# Minibinder mutants against a YslB family protein

The target was a YslB family protein from Fructilactobacillus, and the sequence used may represent a single domain. Its binding site was almost entirely helical and mixed hydrophobic side chains with polar and charged ones.

Target sequence: MSKQNPSDFNKYQDLVPDLTDWNNFILRDELLPDLLNDDLSDILYWAGKNLAIKFPVTNSDLPAFFATNHWGTLNKQKESSQKVVWQLTGQPINNRLKMNKDCEFMLETGFLAQTQEQNSGSLSEAEYKKKLTGGIEITVVTDPNQPAPEQAENPTVVFPQTDPE

The binder was a 67-residue miniprotein that met the site with two helices.

Starting sequence: GLAELIAYNAERIRPAHAAFRVAKANANSPAGERRFLEATNEVVDLIIEFVKALYGGLEEYLREQNQ

Backbone model:
Amino acid sequence: MSKQNPSDFNKYQDLVPDLTDWNNFILRDELLPDLLNDDLSDILYWAGKNLAIKFPVTNSDLPAFFATNHWGTLNKQKESSQKVVWQLTGQPINNRLKMNKDCEFMLETGFLAQTQEQNSGSLSEAEYKKKLTGGIEITVVTDPNQPAPEQAENPTVVFPQTDPE
Amino acid sequence: GLAELIAYNAERIRPAHAAFRVAKANANSPAGERRFLEATNEVVDLIIEFVKALYGGLEEYLREQNQ
């Protein structure tokens, strides 16, 4: 895991002109890896879960939430009572993989796990894998025999509708 | 500006991460496990604050560009 300092961040700004993509890259692929080292993935998974508690999102608004944060284009591939498979693609994904082949996606993974847990009422966990064909596959598994340990008390995030009337 | 926001948050996260590693290594009892959970939550809270601060500055920048 490479270590970076503030002067090195200016070099990266020329390579990622979108300011939000730039801030995401700095945070996810330079600053947090430098600060957290080998604990990065575990801590970001928990951070993603906590972020979903603070910003509850309906299942239908998840793609809009991901797009707004420049986390990527989110599409549901499969869904059953105990399993949801998401595909995460797009320019934010491509940019991070181009700049850092070893980039992690645990923040997104934890966010989806907690969102499913809140929306289903049952304990949910997730994992991701990078696909050979490109993009990220995130699998969320729900155990219907284990109730969710707590309820979110924060107001649901509201997005402009992407489906026209 | 941005460099100062980054430095401020990094200075808060580094000692919390060090405490996390100590607590993780000593999580050998119910009391140790509670301290480990507390240390984990502290790091996570600081990361969420950092995320909010970083995107809050971005929101203000974008608002100014849309004049």

Each mutant was compared with its parent, the best design up to that point. All structures and binding effects described here are computed estimates that experiments would have to confirm.

## 1. H17V

H17V, in binder helix 1, was predicted to be damaging. His17 had hydrogen-bonded to target Asp39 and to the backbone of target Leu35 and Leu36. A valine side chain cannot form these bonds, which may be why the mutant had no reliable modelled binding mode.

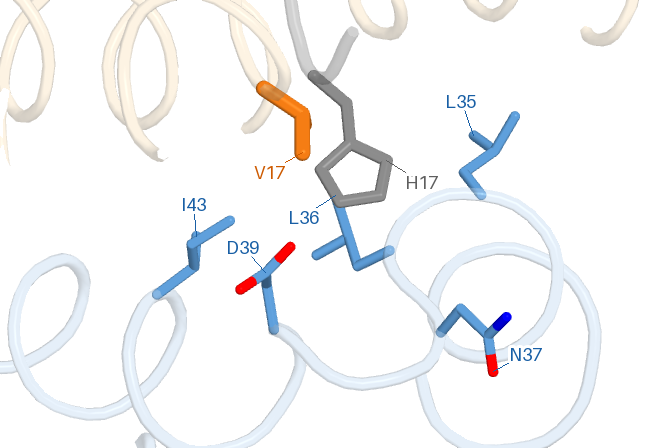
H17V, with the old side chain in gray, the new one in orange, and target Leu35, Leu36, Asn37, Asp39 and Ile43 in blue. Here and below, any dashes link polar atoms that lie close in one sampled model; the text follows the consensus of the predictions, so the two can differ.

## 2. R14L

The prediction for R14L, also in helix 1, was damaging. Arg14 had rested against target Leu35, and the mutant could not be placed with confidence. That contact alone did not explain the loss, since leucine can also pack against leucine.

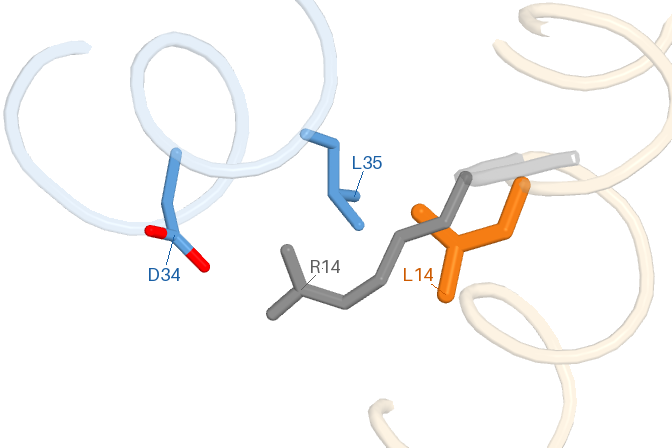
R14L beside target Asp34 and Leu35.

## 3. H17I

H17I was expected to be damaging. Isoleucine offered more hydrophobic surface than valine, but no dependable complex emerged. The loss of histidine's hydrogen bonds was again the likely cause.

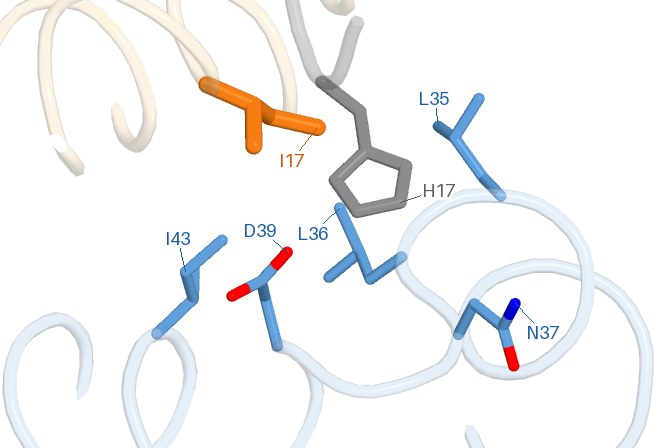
H17I near target Leu35, Leu36 and Asp39.

## 4. V44Y

In binder helix 2, V44Y was predicted to be damaging. Val44 had sat against target Trp46, Ala47 and Asn50, whereas the mutant's placement was uncertain. Tyrosine may have been too large for this closely packed spot.

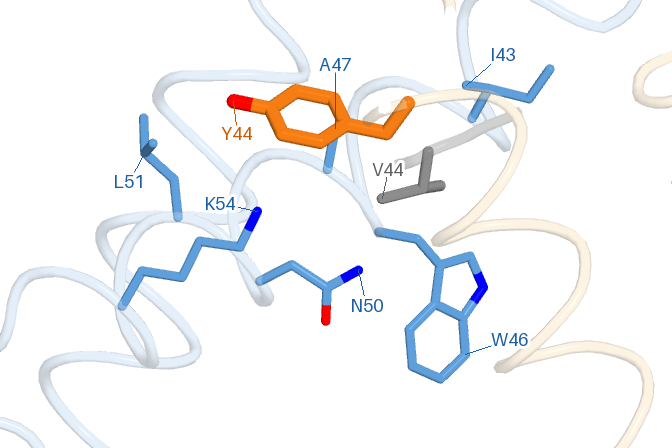
V44Y with target Trp46, Ala47, Asn50 and their neighbours.

## 5. V44K

V44K came out as damaging in the prediction, and no convincing bound arrangement was found. Lysine presumably brought too much length, along with a charge, to the place where valine had fitted against target Trp46 and Ala47.

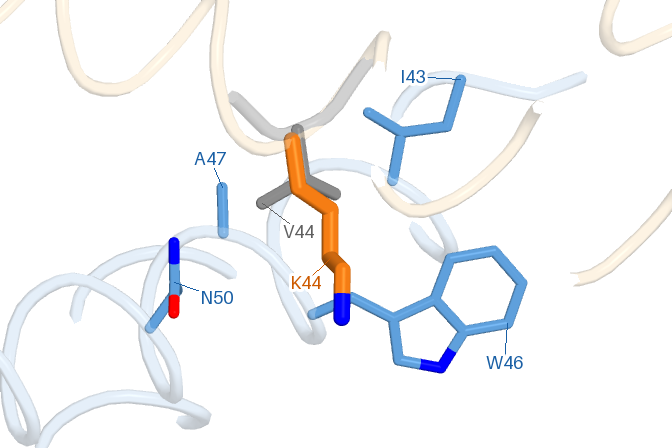
V44K with target Ile43, Trp46, Ala47 and Asn50.

## 6. H17W

The computed effect of H17W was damaging, and the binder's position was left unresolved. Tryptophan has a ring NH, but its bulk and geometry probably kept it from reproducing histidine's bonds to target Asp39 and the nearby backbone.

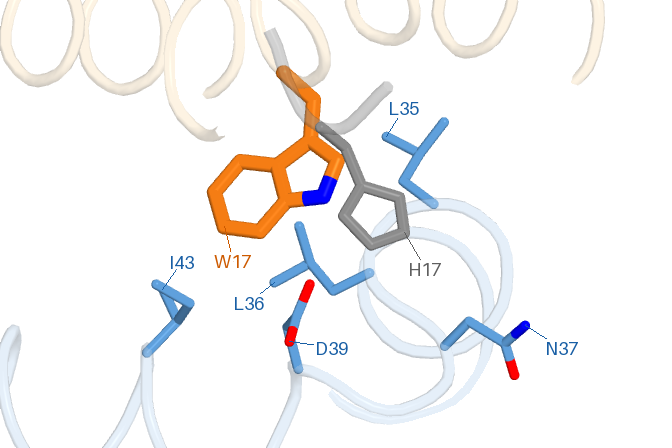
H17W near target Leu35, Leu36 and Asp39.

## 7. F20A

F20A, in helix 1, was predicted to be damaging. The Phe20 ring had covered target Asp39 and Ile43. Cutting it back to a methyl group likely removed useful packing, and the mutant gave no trustworthy complex.

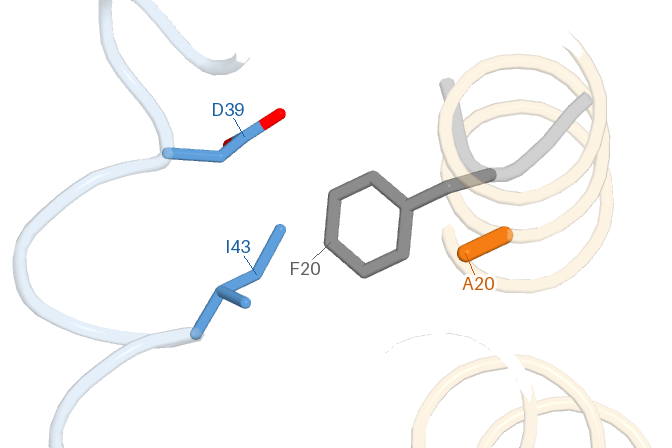
F20A opposite target Asp39 and Ile43.

## 8. I48F

I48F, in helix 2, was predicted to be strongly advantageous. Ile48 had touched only target Lys54, while Phe48 also reached target Ala47, Asn50 and Leu51. The longer side chain appeared to fill space along the target helix that isoleucine had left open. This mutant became the parent.

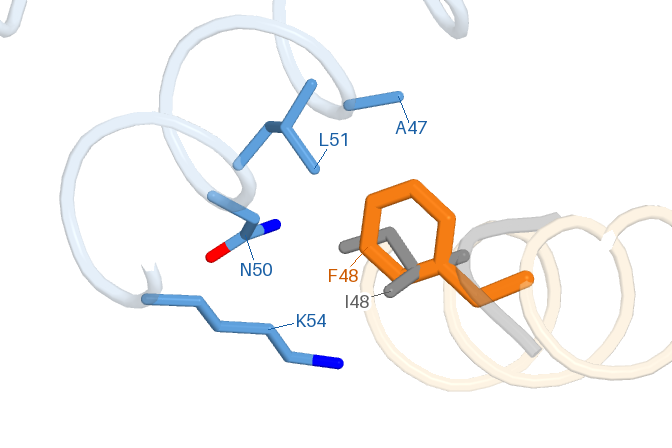
I48F against target Ala47, Asn50, Leu51 and Lys54.

## 9. F20Y

The modelled effect of F20Y was advantageous, and the mutation was carried forward. Tyr20 kept the packing against target Asp39 and Ile43. Elsewhere, binder Leu58 picked up target Leu19, and binder Tyr55 lost a hydrogen bond to the backbone of target Asn24. The hydroxyl may have suited this polar edge, but it formed no new bond that would explain the gain.

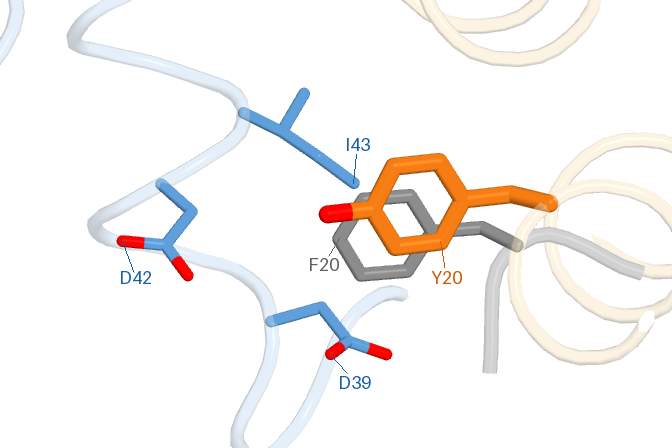
F20Y beside target Asp39, Asp42 and Ile43.

## 10. L62F

Near the end of helix 2, L62F was predicted to be tolerated, with no clear change, so the parent was kept. Phe62 retained leucine's contact with target Leu19 and added target Trp22, but binder Leu58 came away from Leu19. The gain and loss may have cancelled.

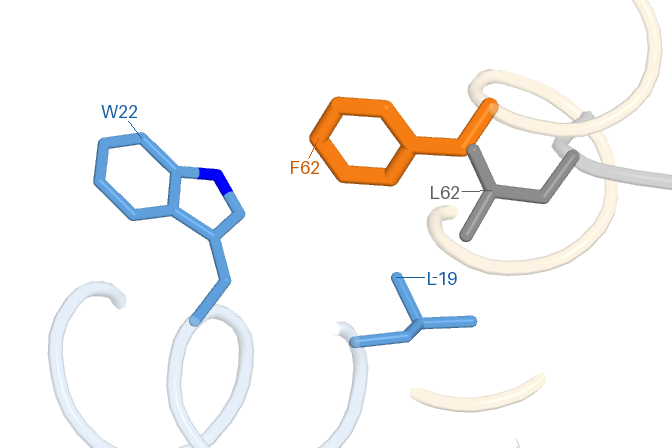
L62F with target Leu19 and Trp22, with the parent overlaid on the mutant's pose.

## 11. F50S

F50S was predicted to be severely damaging. Phe50, in helix 2, had lain against target Leu27 and Leu31, while serine held no consistent contact. The binder shifted: its Leu58 and Leu62 left target Leu19, and Leu58 met target Phe65. The ring therefore seemed to anchor the helix on the two leucines.

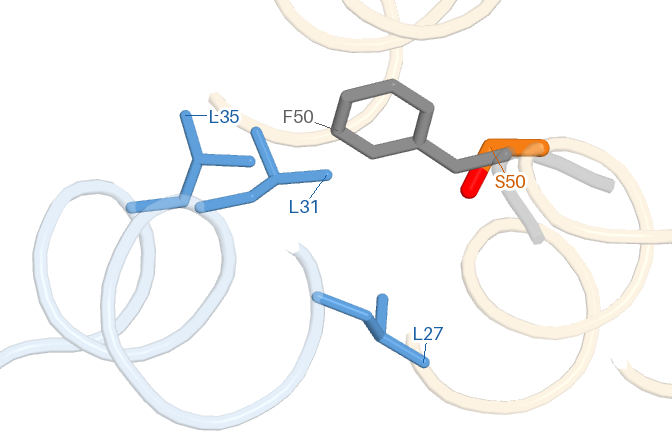
F50S facing target Leu27, Leu31 and Leu35.

## 12. A10R

For A10R, the prediction was highly damaging. Ala10, in helix 1, had packed against target Leu35, but arginine found no stable partner. Binder Ile13 and Arg14 also lost Leu35, and binder Ile6 lost target Leu31, while binder Asn9 moved onto Leu35. A long, charged side chain probably could not fit where the helices approached so closely.

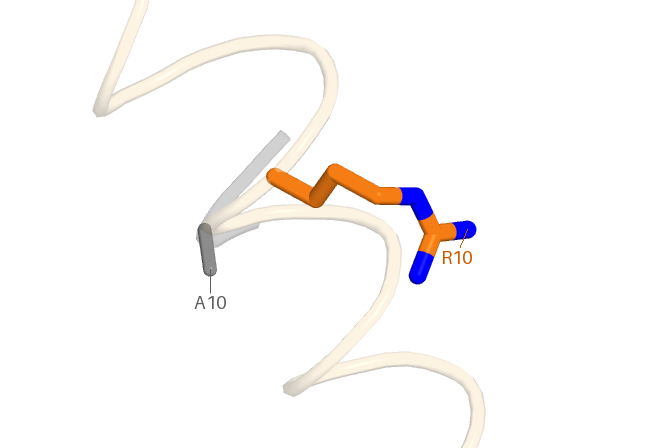
A10R, with the parent overlaid on the mutant's pose and no target residue near enough to be drawn.

## 13. V51D

V51D, in helix 2, was predicted to be advantageous and gave the next parent. Asp51 preserved valine's contact with target Leu27 and added a hydrogen bond to target Asn23. Binder Leu54 also reached target Ile26, while binder Tyr55 met target Leu19 and bonded to Asn23 through its backbone. Pairing with the asparagine amide plausibly helped seat this stretch of helix.

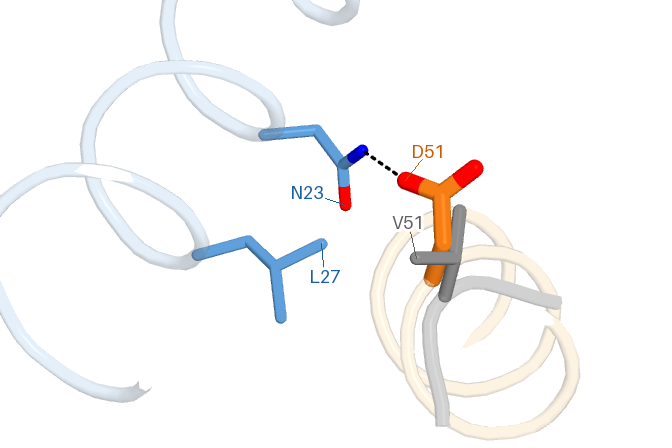
V51D next to target Asn23 and Leu27.

## 14. L54N

L54N was computed to be damaging. Leu54, in helix 2, had spanned target Asn23, Ile26 and Leu27, whereas asparagine only hydrogen-bonded to Asn23. The polar bond apparently did not make up for the lost hydrophobic packing.

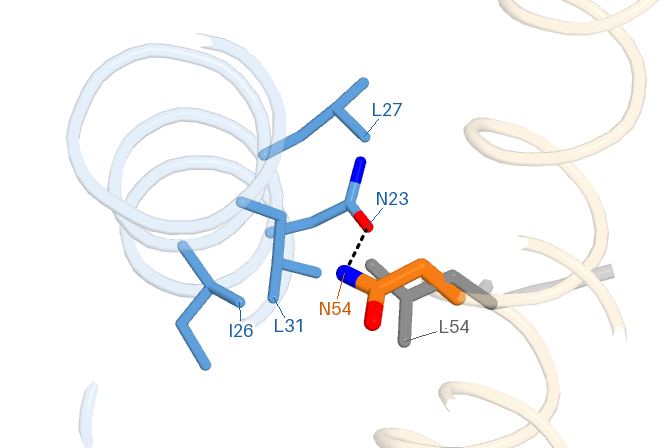
L54N among target Asn23, Ile26, Leu27 and Leu31.

## 15. F48M

F48M was predicted to be tolerated and essentially neutral, so Phe48 stayed. In this parent the ring touched target Ala47 and Leu51, and methionine kept only Leu51. Reaching that leucine, which the original isoleucine had not done, may have mattered more than aromaticity.

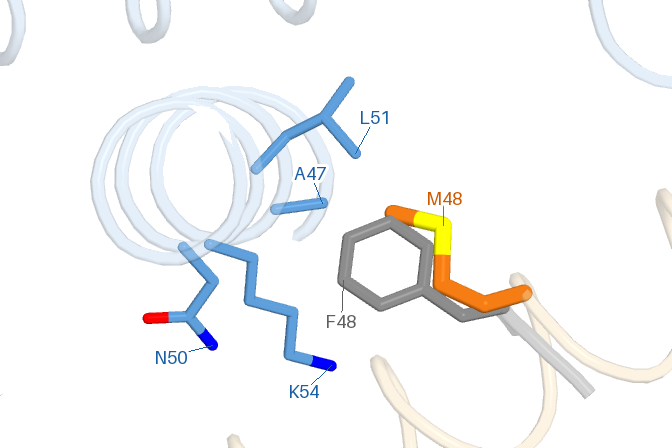
F48M against target Ala47, Asn50, Leu51 and Lys54.

## 16. Y55P

The predicted effect of Y55P was damaging. Proline kept the backbone hydrogen bond to target Asn23 but gave up tyrosine's packing against target Leu19, Thr20 and Asn23. The binder moved, so that its Asp51 and Leu54 lost their interactions with Asn23 and its Asn41 lost a bond to target Asn50.

New contacts did not compensate: binder Leu58 met target Trp71, and binder Glu59 touched target Phe55 and formed a salt bridge with target Lys54. Besides removing the ring, proline may have distorted helix 2.

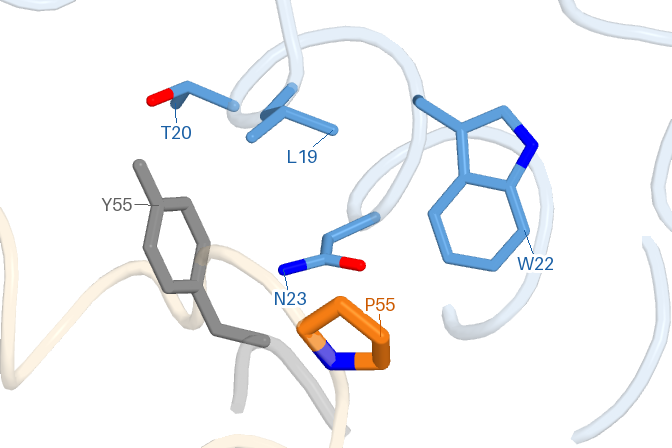
Y55P near target Leu19, Thr20, Trp22 and Asn23.

## 17. R14L

On the current parent, R14L was predicted to be tolerated, making little difference, and it was not kept. Leucine packed against target Leu35 as arginine had. Binder Ala3 gained a contact with target Pro6, and binder Tyr61 a hydrogen bond to target Asn10. The contrast with mutant 2 suggested that the improved interface could absorb a change that the starting one could not.

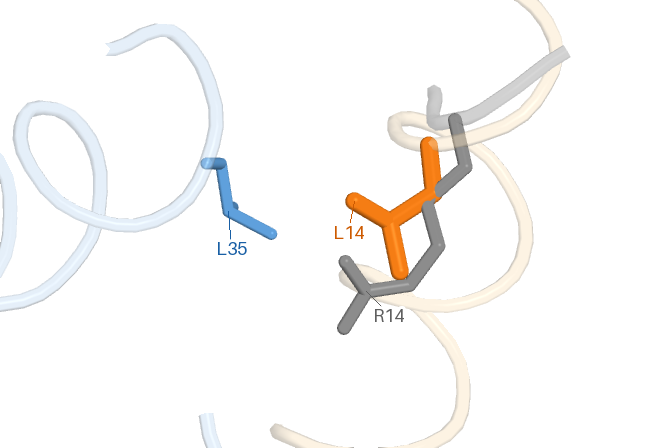
R14L beside target Leu35.

## 18. D51L

D51L was predicted to be damaging. The new leucine still touched target Leu27, but its hydrogen bond to target Asn23 came from the backbone. An added salt bridge between binder Arg21 and target Asp38 did not offset the change. As with valine, the missing side-chain bond to Asn23 was the likely weakness.

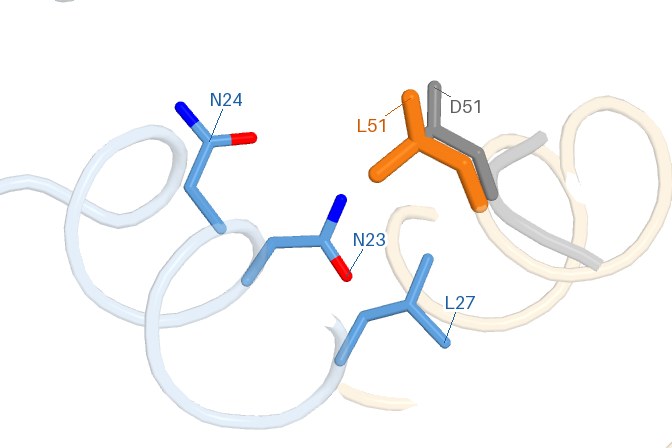
D51L next to target Asn23, Asn24 and Leu27.

## Final design and target preferences

The best design was mutant 13, which carried I48F, F20Y and V51D. It was predicted to be far better than the start, and its interface was modelled with confidence.

Final sequence: GLAELIAYNAERIRPAHAAYRVAKANANSPAGERRFLEATNEVVDLIFEFDKALYGGLEEYLREQNQ

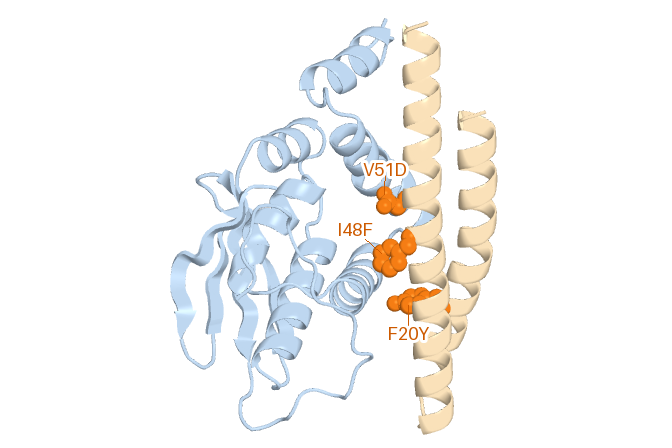
The final complex, with the target in pale blue, the binder in pale orange, and the side chains changed by F20Y, I48F and V51D as orange spheres.

On binder helix 1, the predictions favored a small residue at position 10, against target Leu35, and histidine at 17, bonding to target Asp39 and the nearby backbone. At 20 they favored an aromatic ring over target Asp39 and Ile43, with tyrosine ahead of phenylalanine. Binder Arg21 and Lys24 formed salt bridges with this acidic patch but were not varied.

On helix 2, they favored compact valine at 44 and a hydrophobic side chain at 48 long enough to reach target Leu51, either phenylalanine or methionine. Binder Phe50, Leu54 and Tyr55 covered the largely hydrophobic surface from target Leu19 to Leu31. Among them, aspartate at 51 gave target Asn23 a polar partner.

The predictions disfavored long or bulky side chains at binder positions 10 and 44, hydrophobic replacements at 17 and 51, loss of the ring at 20, small polar residues at 50 and 54, and proline at 55.